The target is a bacterial glutaredoxin domain-containing protein, or possibly one domain of it, with this sequence: MPPIDVLILTQDYCGFCEEARAVFQRLTREFPLSIAILDINSPEGQELAARGGVLFPPGVFIGGEPFCYGRPSEQKIRREMERRLSRSP

The binding site spreads across the target's strands, including Asp5, Leu7 and Leu33 to Leu38, the helices bearing Thr28 and Leu48, and nearby loops.

The binder is a 125-residue nanobody, numbered sequentially rather than by an antibody scheme, and it starts as: QVQLVESGGGLVQPGGSLRLSCAASGFFFFVHHMNWVRQPPGKGLEWVSDIDPKNGKTTYADSVEGRFTIIRDNDKKMVYLQMTSLKTEDTAVYYCARGAYVYGRGRTTFVLDYEGQGTQVTVSS

The predicted pose of the binder on its target:
């Protein structure tokens, strides 16, 4: 089974980015996740932030789609992970 | 939806050259290792090459090092395999594969989680 794809836009000196990393670290105990971290200030990161409507870091993309940005909510993210696992063919 | 489509295979004589292409879509190409693997007739899959998304570092199986070159183009979302000095032992179906680091149960595992339909390379006199 392929893992759930997660991409997180981050930057240095970002407390919400650290919180987001911690949320996803905890969720790896329950869900198979492919996690990529990308600097929001990189050329690729800026392009994704614009396309995803990310106004400030962290930006969270799940399954290749923008999901949320700013202060993370573990419950909101958990519900999305649960939804994706229950959506089996 | 992750898609990988290989092309460029064919019949070539020993000592010849061939360039395989792989078109990728449906995922953030520029954050994934990309790989080539091959399946010789009647045998299992054999890893051929890997290219790192960030620094472009390449690695190769001993059997192909010095003869094959993996190349990525992040703008076009393409992976290539330039093959030279081909041998009959290189005859196989060649697959492009996506690499991913999978995190779960406190472990990190690198896996090839998607591959295409493959392209046939035949090296024959």
């Amino acid at each position: 089974m392929p893992p759930i794809d997660v991409l997180i836009l981050t930057q240095d000196y970002c407390g919400f980015c650290e919180e987001a990393r911690a949320v996803f670290q905890r969720l790896t105990r329950e869900f198979p996740l492919s996690i990529a971290i990308l600097d929001i200030n990189s050329p690729e990161g800026q392009e994704l932030a614009a396309r995803g409507g990310v106004l400030f870091p962290p930006g969270v993309f799940i399954g290749g789609e923008p999901f949320c940005y700013g202060r993370p909510s573990e419950q909101k993210i958990r519900r999305e992970m649960e939804r994706r696992l229950s959506r089996s063919p | 939806q992750v898609q990988l489509v290989e092309s460029g295979g064919g019949l070539v004589q020993p000592g010849g050259s061939l360039r395989l292409s792989c078109a990728a879509s449906g995922f953030f190409f520029f954050v994934h290792h990309m790989n080539w693997v091959r399946q010789p007739p009647g045998k299992g899959l054999e890893w051929v090459s890997d290219i790192d998304p960030k620094n472009g570092k390449t690695t190769y199986a001993d059997s192909v090092e010095g003869r094959f070159t993996i190349i990525r183009d992040n703008d076009k979302k393409m992976v290539y395999l330039q093959m030279t000095s081909l041998k009959t032992e290189d005859t196989a179906v060649y697959y492009c594969a996506r690499g991913a680091y999978v995190y779960g149960r406190g472990r990190t595992t690198f896996v090839l989680d998607y591959e295409g339909q493959g392209t046939q390379v035949t090296v024959s006199s």

Initially, binder Phe28, Phe30 and Val31 cover a largely hydrophobic patch around target Leu7 and Leu48. Binder Arg98 forms a salt bridge with target Asp5, while the backbones of Tyr103 and Arg105 hydrogen-bond to those of target Leu33 and Thr28.

All structures and binding effects here are computed, and none is measured. Each variant adds mutations to the incumbent, the best binder so far.

Does the Y101F, G104Y, R105N variant enhance binding to the target?

Result: Yes, it greatly enhances predicted binding and becomes the incumbent. Gly104 hardly reaches the target, whereas Tyr104 lies against target Glu30, Phe31 and Pro32, and binder Val102 also gains contact with that proline. Position 101 stays marginal, and 105 keeps its backbone bond. The new ring is the likeliest contributor, though no mutation is tested alone.

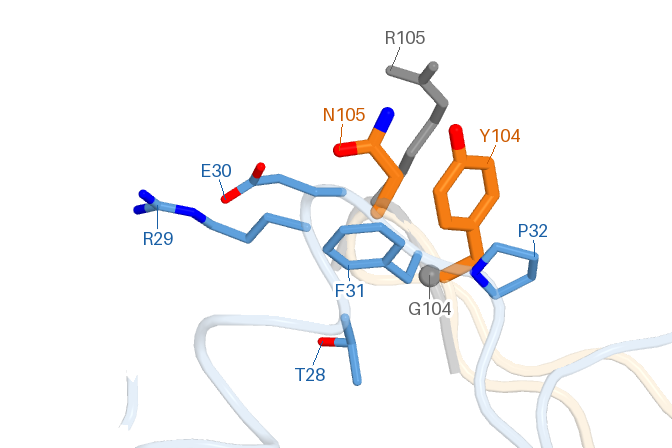
G104Y and R105N beside target Thr28 to Pro32, with old side chains gray, new ones orange and target residues blue. Here and below, any dashes link polar atoms that lie close in one sampled model; a bond that most other predictions lack is treated as absent in the text.

How do F28Y, N105Y and T109R change binding?

Result: They sharply erode predicted binding. Tyr28 keeps the packing of Phe28 and adds a hydrogen bond to the backbone of target Gly64. Binder position 105 retains its backbone bond, and 109 has no stable contact before or after. These contacts do not explain the loss.

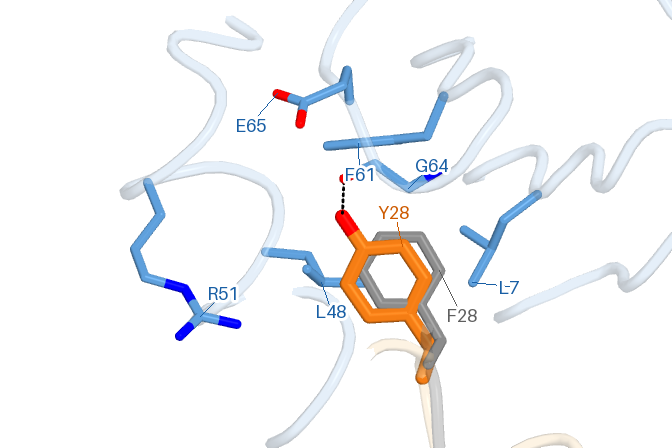
F28Y among target Leu7, Leu48, Phe61 and Gly64.

Tighter or looser binding after Y103I and Y104T?

Result: Much looser, the prediction says. Ile103 keeps contact with target Thr28 and the backbone bond to Leu33, but loses Ile35. Thr104 only grazes the surface, giving up the tyrosine's packing against target Glu30, Phe31 and Pro32. Threonine may be too short for that stretch, although the two effects are not separated.

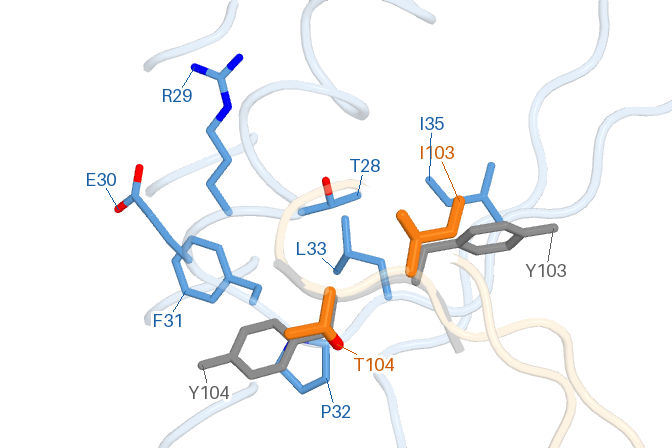
Y103I and Y104T near target Thr28, Phe31, Pro32 and Ile35.

Does the Y103F, Y104F variant outperform the incumbent?

Result: No, they are predicted to perform alike. Phe103 still meets target Thr28 and Ile35, and Phe104 still covers target Glu30 to Pro32. Phenylalanine is tyrosine without its hydroxyl, so both hydroxyls appear dispensable. The incumbent stays.

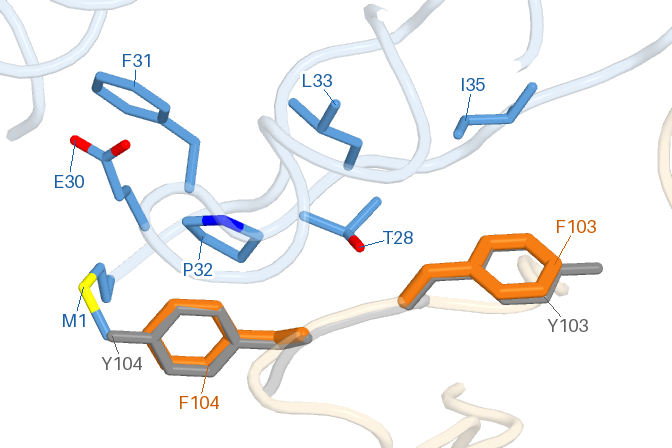
Y103F and Y104F near target Thr28, Glu30, Phe31, Pro32 and Ile35.

After R98N and Y103E, how well does this binder bind?

Result: Less well than before, by prediction. Neutral Asn98 loses the salt bridge to target Asp5, while Glu103 exchanges packing on target Ile35 for a hydrogen bond to Gln25. Among other shifts, binder Phe28 loses target Leu48 and binder Phe30 loses target Leu38. The new contacts apparently fail to repay these losses.

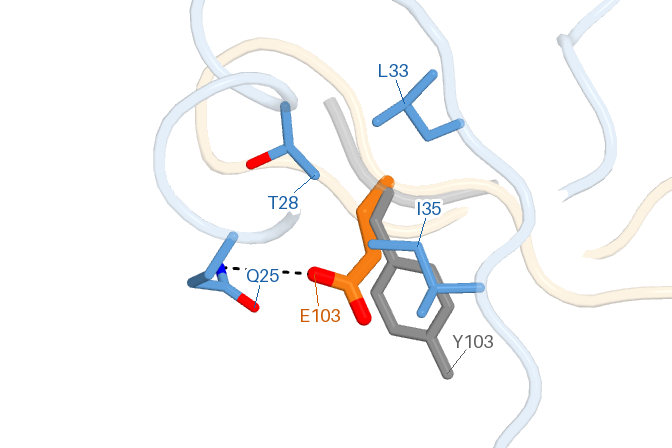
Y103E beside target Gln25, Thr28, Leu33 and Ile35.

Would ordering the F28Y, V102I variant give a better binder than the incumbent?

Result: No, a worse binder is predicted. Tyr28 again adds its hydrogen bond to target Gly64. The larger Ile102 stays on target Pro3 but trades Pro32 for Ser34. Valine may fit better between the two prolines, though that change is not isolated.

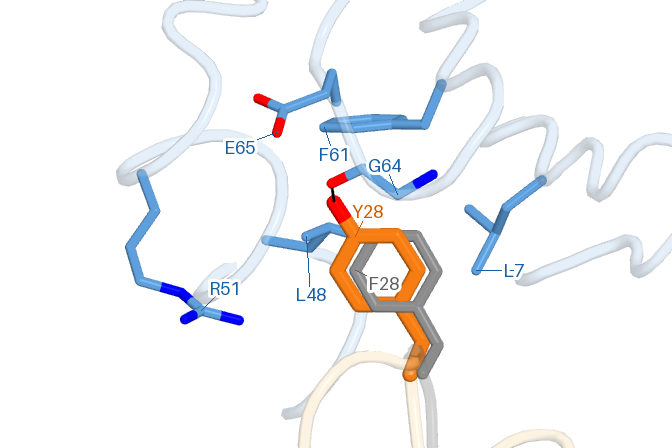
F28Y beside target Leu7, Leu48, Phe61 and Gly64.

Does the F28Y, H32F variant enhance binding?

Result: No, predicted binding is essentially unaltered, and neither mutation is kept. Tyr28 preserves the ring's packing and bonds to target Gly64, while Phe32, like the histidine, only brushes target Asp5 and Ser34. Tyrosine thus seems tolerable at 28, but its extra hydrogen bond brings no evident gain.

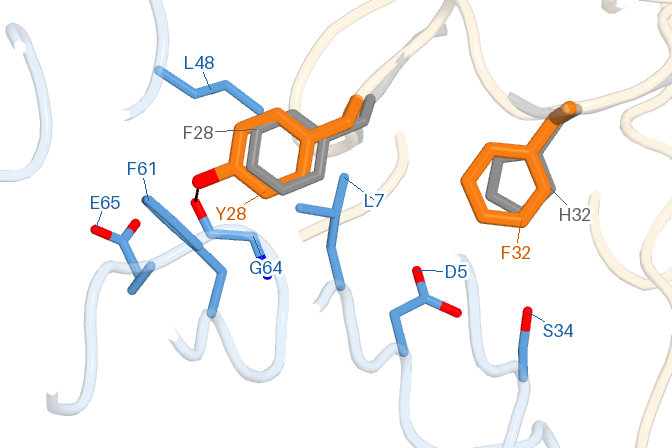
F28Y and H32F near target Asp5, Leu7, Ser34 and Gly64.

What do Y103I and N105R do to binding?

Result: They boost predicted binding, and both pass into the new incumbent. Ile103 stays against target Thr28 while giving up Ile35, and both positions keep their backbone bonds. No new contact explains the gain, though the restored arginine's charge may help. The result also points to Y104T as the likelier cause of the earlier loss with Y103I.

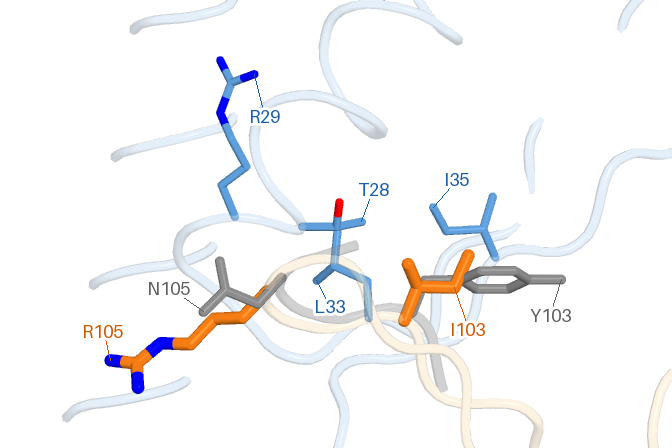
Y103I and N105R beside target Thr28, Arg29, Leu33 and Ile35.

Tighter or looser after F27S, F101Y and D113Q?

Result: Looser, as modelled. Ser27 replaces a barely engaged ring and hydrogen-bonds to target Arg51 and the Gly64 backbone. Position 101 remains peripheral, and Gln113 largely loses the aspartate's contact with target Pro3. Binder Val31 gains packing, but Phe28 and Phe30 lose target Leu48 and Leu38 respectively, which may outweigh the new bonds.

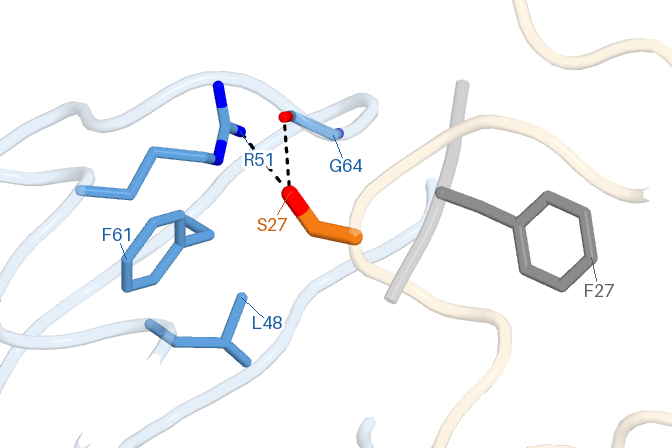
F27S near target Arg51 and Gly64, with the old binder laid onto the new pose.

Does the R98S, R105E variant outperform the incumbent?

Result: No, it is predicted to underperform by a wide margin. Ser98 loses the salt bridge to target Asp5, while Glu105 keeps the backbone bond to target Thr28. The broken charge pair is a plausible cause, but the charge reversal at 105 may also contribute.

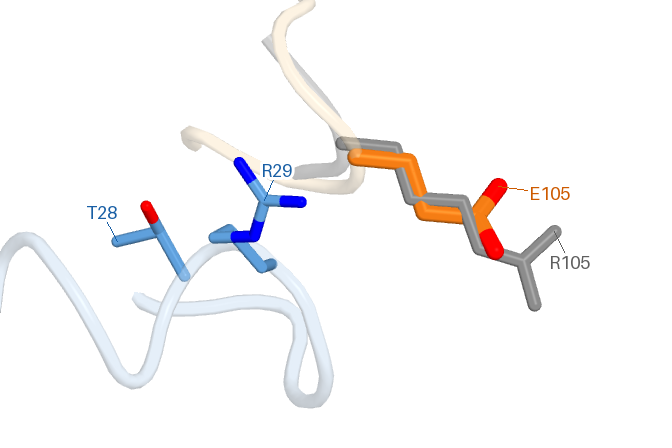
R105E beside target Thr28 and Arg29.

After F27L and F30H, how well does the binder hold on?

Result: Far less well than before, according to the prediction. Leu27 gains packing against target Leu48, Arg51 and Phe61, but His30 keeps only target Leu38 and Glu44, losing Leu48. A smaller, more polar ring probably suits those leucines poorly, though the change at 27 could share the blame.

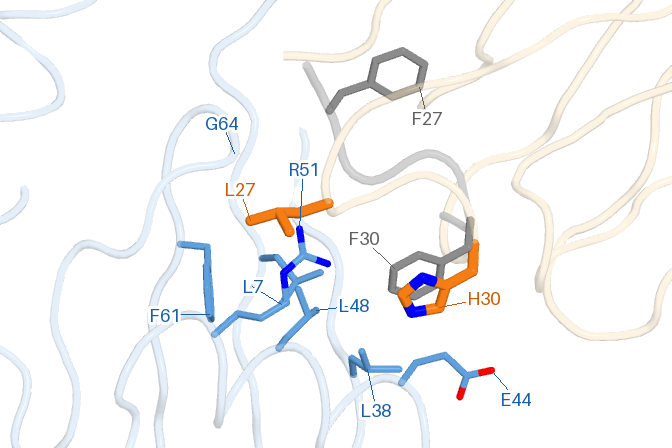
F27L and F30H near target Leu38, Glu44, Leu48, Arg51 and Phe61.

Would ordering H32F with F101E yield a better binder?

Result: No, an equivalent one is expected, so the incumbent stays. Position 32 still only skims target Asp5 and Ser34, as 101 does target Leu33 and Ser34. Tolerating a charge in place of a ring suggests that side chain 101 contributes little.

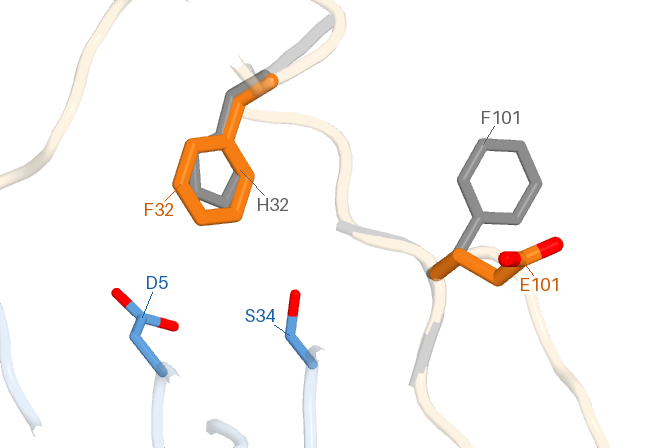
H32F and F101E near target Asp5 and Ser34.

Does the H32F, A100T variant enhance binding?

Result: Yes, it enhances predicted binding and becomes the incumbent. Ala100 scarcely reaches target Ser34, whereas threonine, larger and carrying a hydroxyl, both packs against it and hydrogen-bonds to it. Phe32 now rests on target Asp5, although binder Asp113 also sits near that like charge. Since H32F appeared in two neutral variants, Thr100 probably drives the gain, alone or with Phe32.

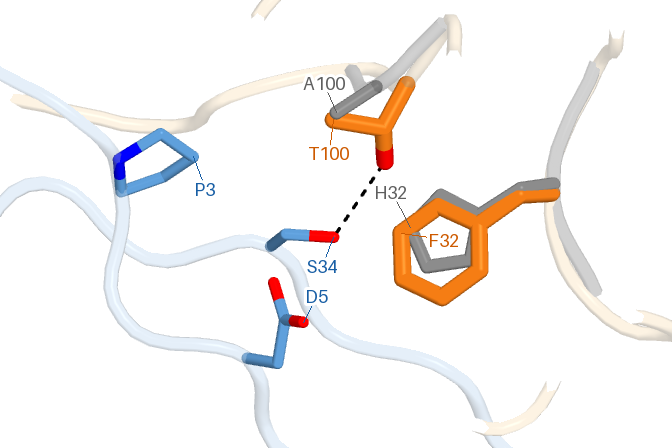
H32F and A100T beside target Pro3, Asp5 and Ser34.

How do F30V and Y104R change binding?

Result: They severely erode modelled binding. Val30 keeps target Glu44 but loses Leu38 and Leu48, and Arg104 keeps target Pro32 but loses Glu30 and Phe31. Neither a short branch nor a flexible charged chain seems to replace a broad ring, though their separate costs are unknown.

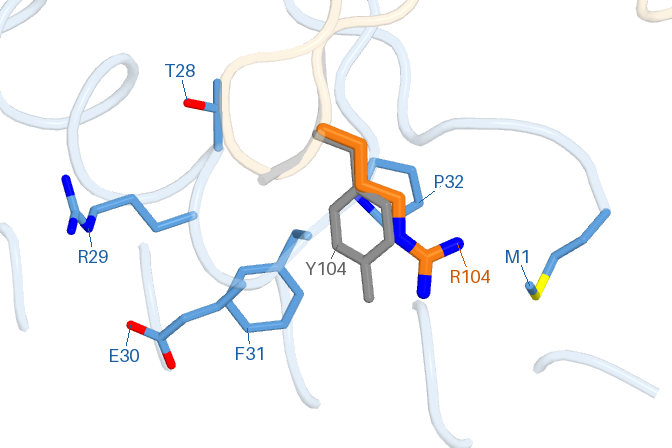
Y104R beside target Glu30, Phe31 and Pro32.

Tighter or looser after R98Y, I103L and Y104N?

Result: Much looser, by prediction. No reliable bound arrangement emerges, so the new contacts cannot be read. The variant removes both the arginine that pairs with target Asp5 and the ring that covers target Glu30 to Pro32, plausibly costing two anchors at once.

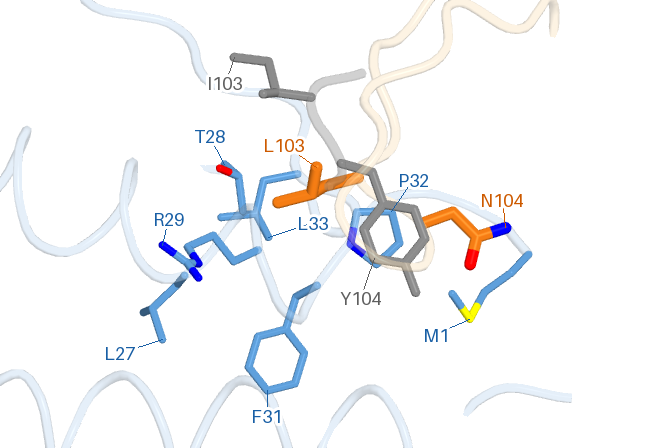
I103L and Y104N near target Thr28, Phe31 and Pro32, with the variant laid onto the incumbent's pose.

Does the F101L, I103L variant outperform the incumbent?

Result: No, their computed performance is alike, and the incumbent stays. Leu101 remains at the fringe, and Leu103 reproduces the isoleucine's packing on target Thr28 and backbone bond to Leu33. Either aliphatic shape seems to serve.

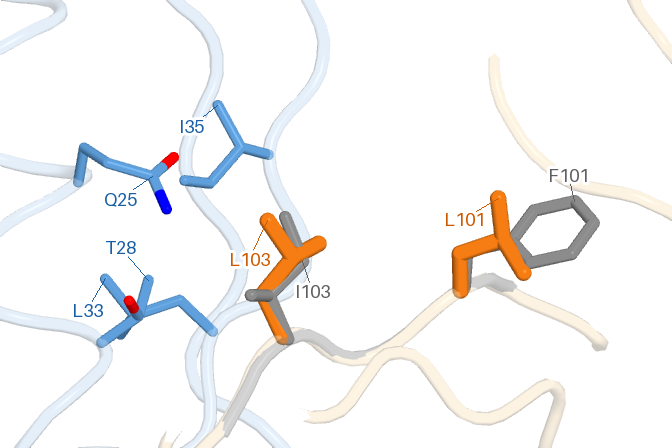
F101L and I103L near target Thr28, Leu33 and Ile35.

After Y104H, R105Y and Y114N, how well does this binder bind?

Result: It is expected to bind far less well. His104 keeps target Phe31 and Pro32 but loses Glu30, while Tyr105 retains its backbone bond and adds contact with target Arg29. Asn114 drops a faint contact with target Pro2, and binder Asp113 leaves target Pro3. Reduced coverage at 104 or removal of Arg105 could each matter.

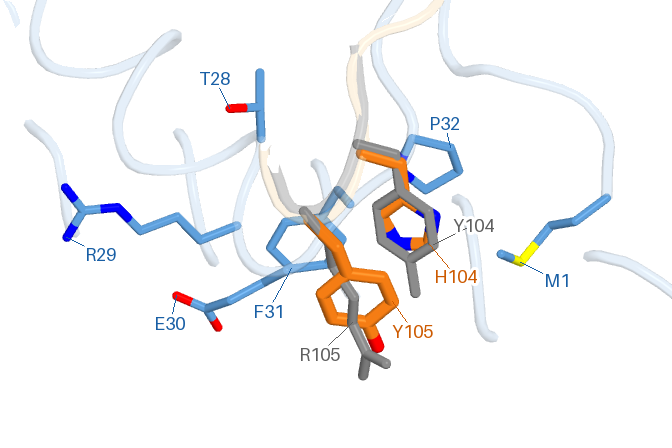
Y104H and R105Y beside target Thr28 to Pro32.

Would ordering F28P with I103Y give a better binder?

Result: No, the prediction is a worse binder. Pro28 retains target Leu7 but loses Leu48, Phe61 and Gly64, and proline may also constrain the loop. Tyr103 regains target Ile35, while binder Asp113 loses target Pro3. Uncovering the hydrophobic patch is the most apparent cost.

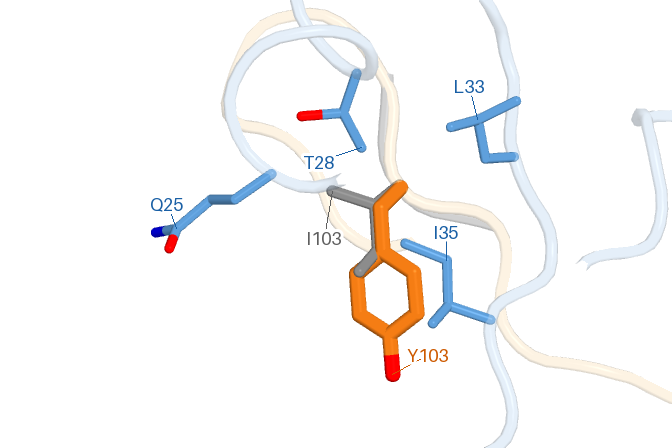
I103Y beside target Gln25, Thr28, Leu33 and Ile35.

Does the R98Y, I103Y variant enhance binding?

Result: No, it greatly reduces predicted binding. Uncharged Tyr98 only grazes target Asp5, so the salt bridge is gone. Binder Phe28, Phe30 and Phe32 all lose some packing, while Phe27 and Val31 gain some. Tyr103 again reaches target Ile35, evidently without making up the difference.

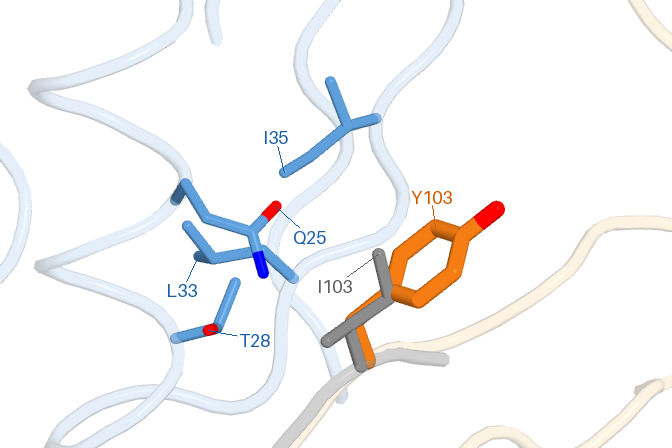
I103Y near target Thr28, Leu33 and Ile35.

The best design overall is the H32F, A100T variant, which also carries Y101F, Y103I and G104Y and has the original arginine at 105. It is predicted to bind far better than the start, with a confidently modelled interface, and its sequence is: QVQLVESGGGLVQPGGSLRLSCAASGFFFFVFHMNWVRQPPGKGLEWVSDIDPKNGKTTYADSVEGRFTIIRDNDKKMVYLQMTSLKTEDTAVYYCARGTFVIYRGRTTFVLDYEGQGTQVTVSS

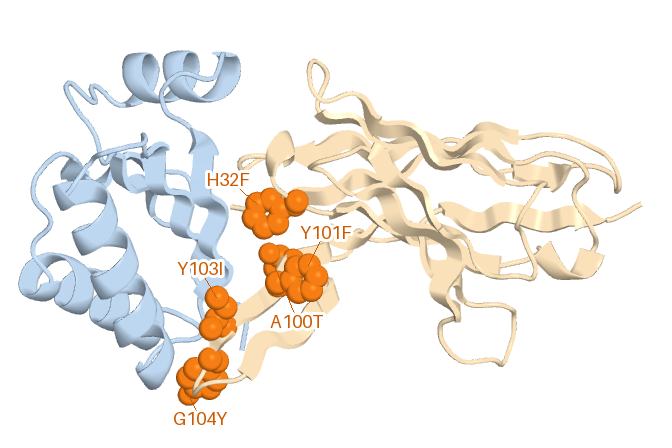
The whole final complex, with the target pale blue, the binder pale orange and side chains that differ from the start as orange spheres.

For this target, the predictions favor aromatic rings on two patches: binder Phe28 and Phe30 over target Leu7, Leu38, Leu48 and Phe61, and tyrosine or phenylalanine at 104 against target Glu30 to Pro32. They also favor Arg98 paired with target Asp5, and Thr100 bonded to target Ser34 with binder Phe32 alongside. Val102 suits target Pro3 and Pro32. Isoleucine or leucine at 103 works well with Arg105, their backbones bonding to target Leu33 and Thr28, while position 101 appears permissive.

The predictions disfavor variants that remove Arg98 or put smaller or charged side chains in place of the rings at 28, 30 and 104, although each such change comes with other mutations. Extra hydrogen bonds elsewhere do not appear to compensate for losing that salt bridge or that packing.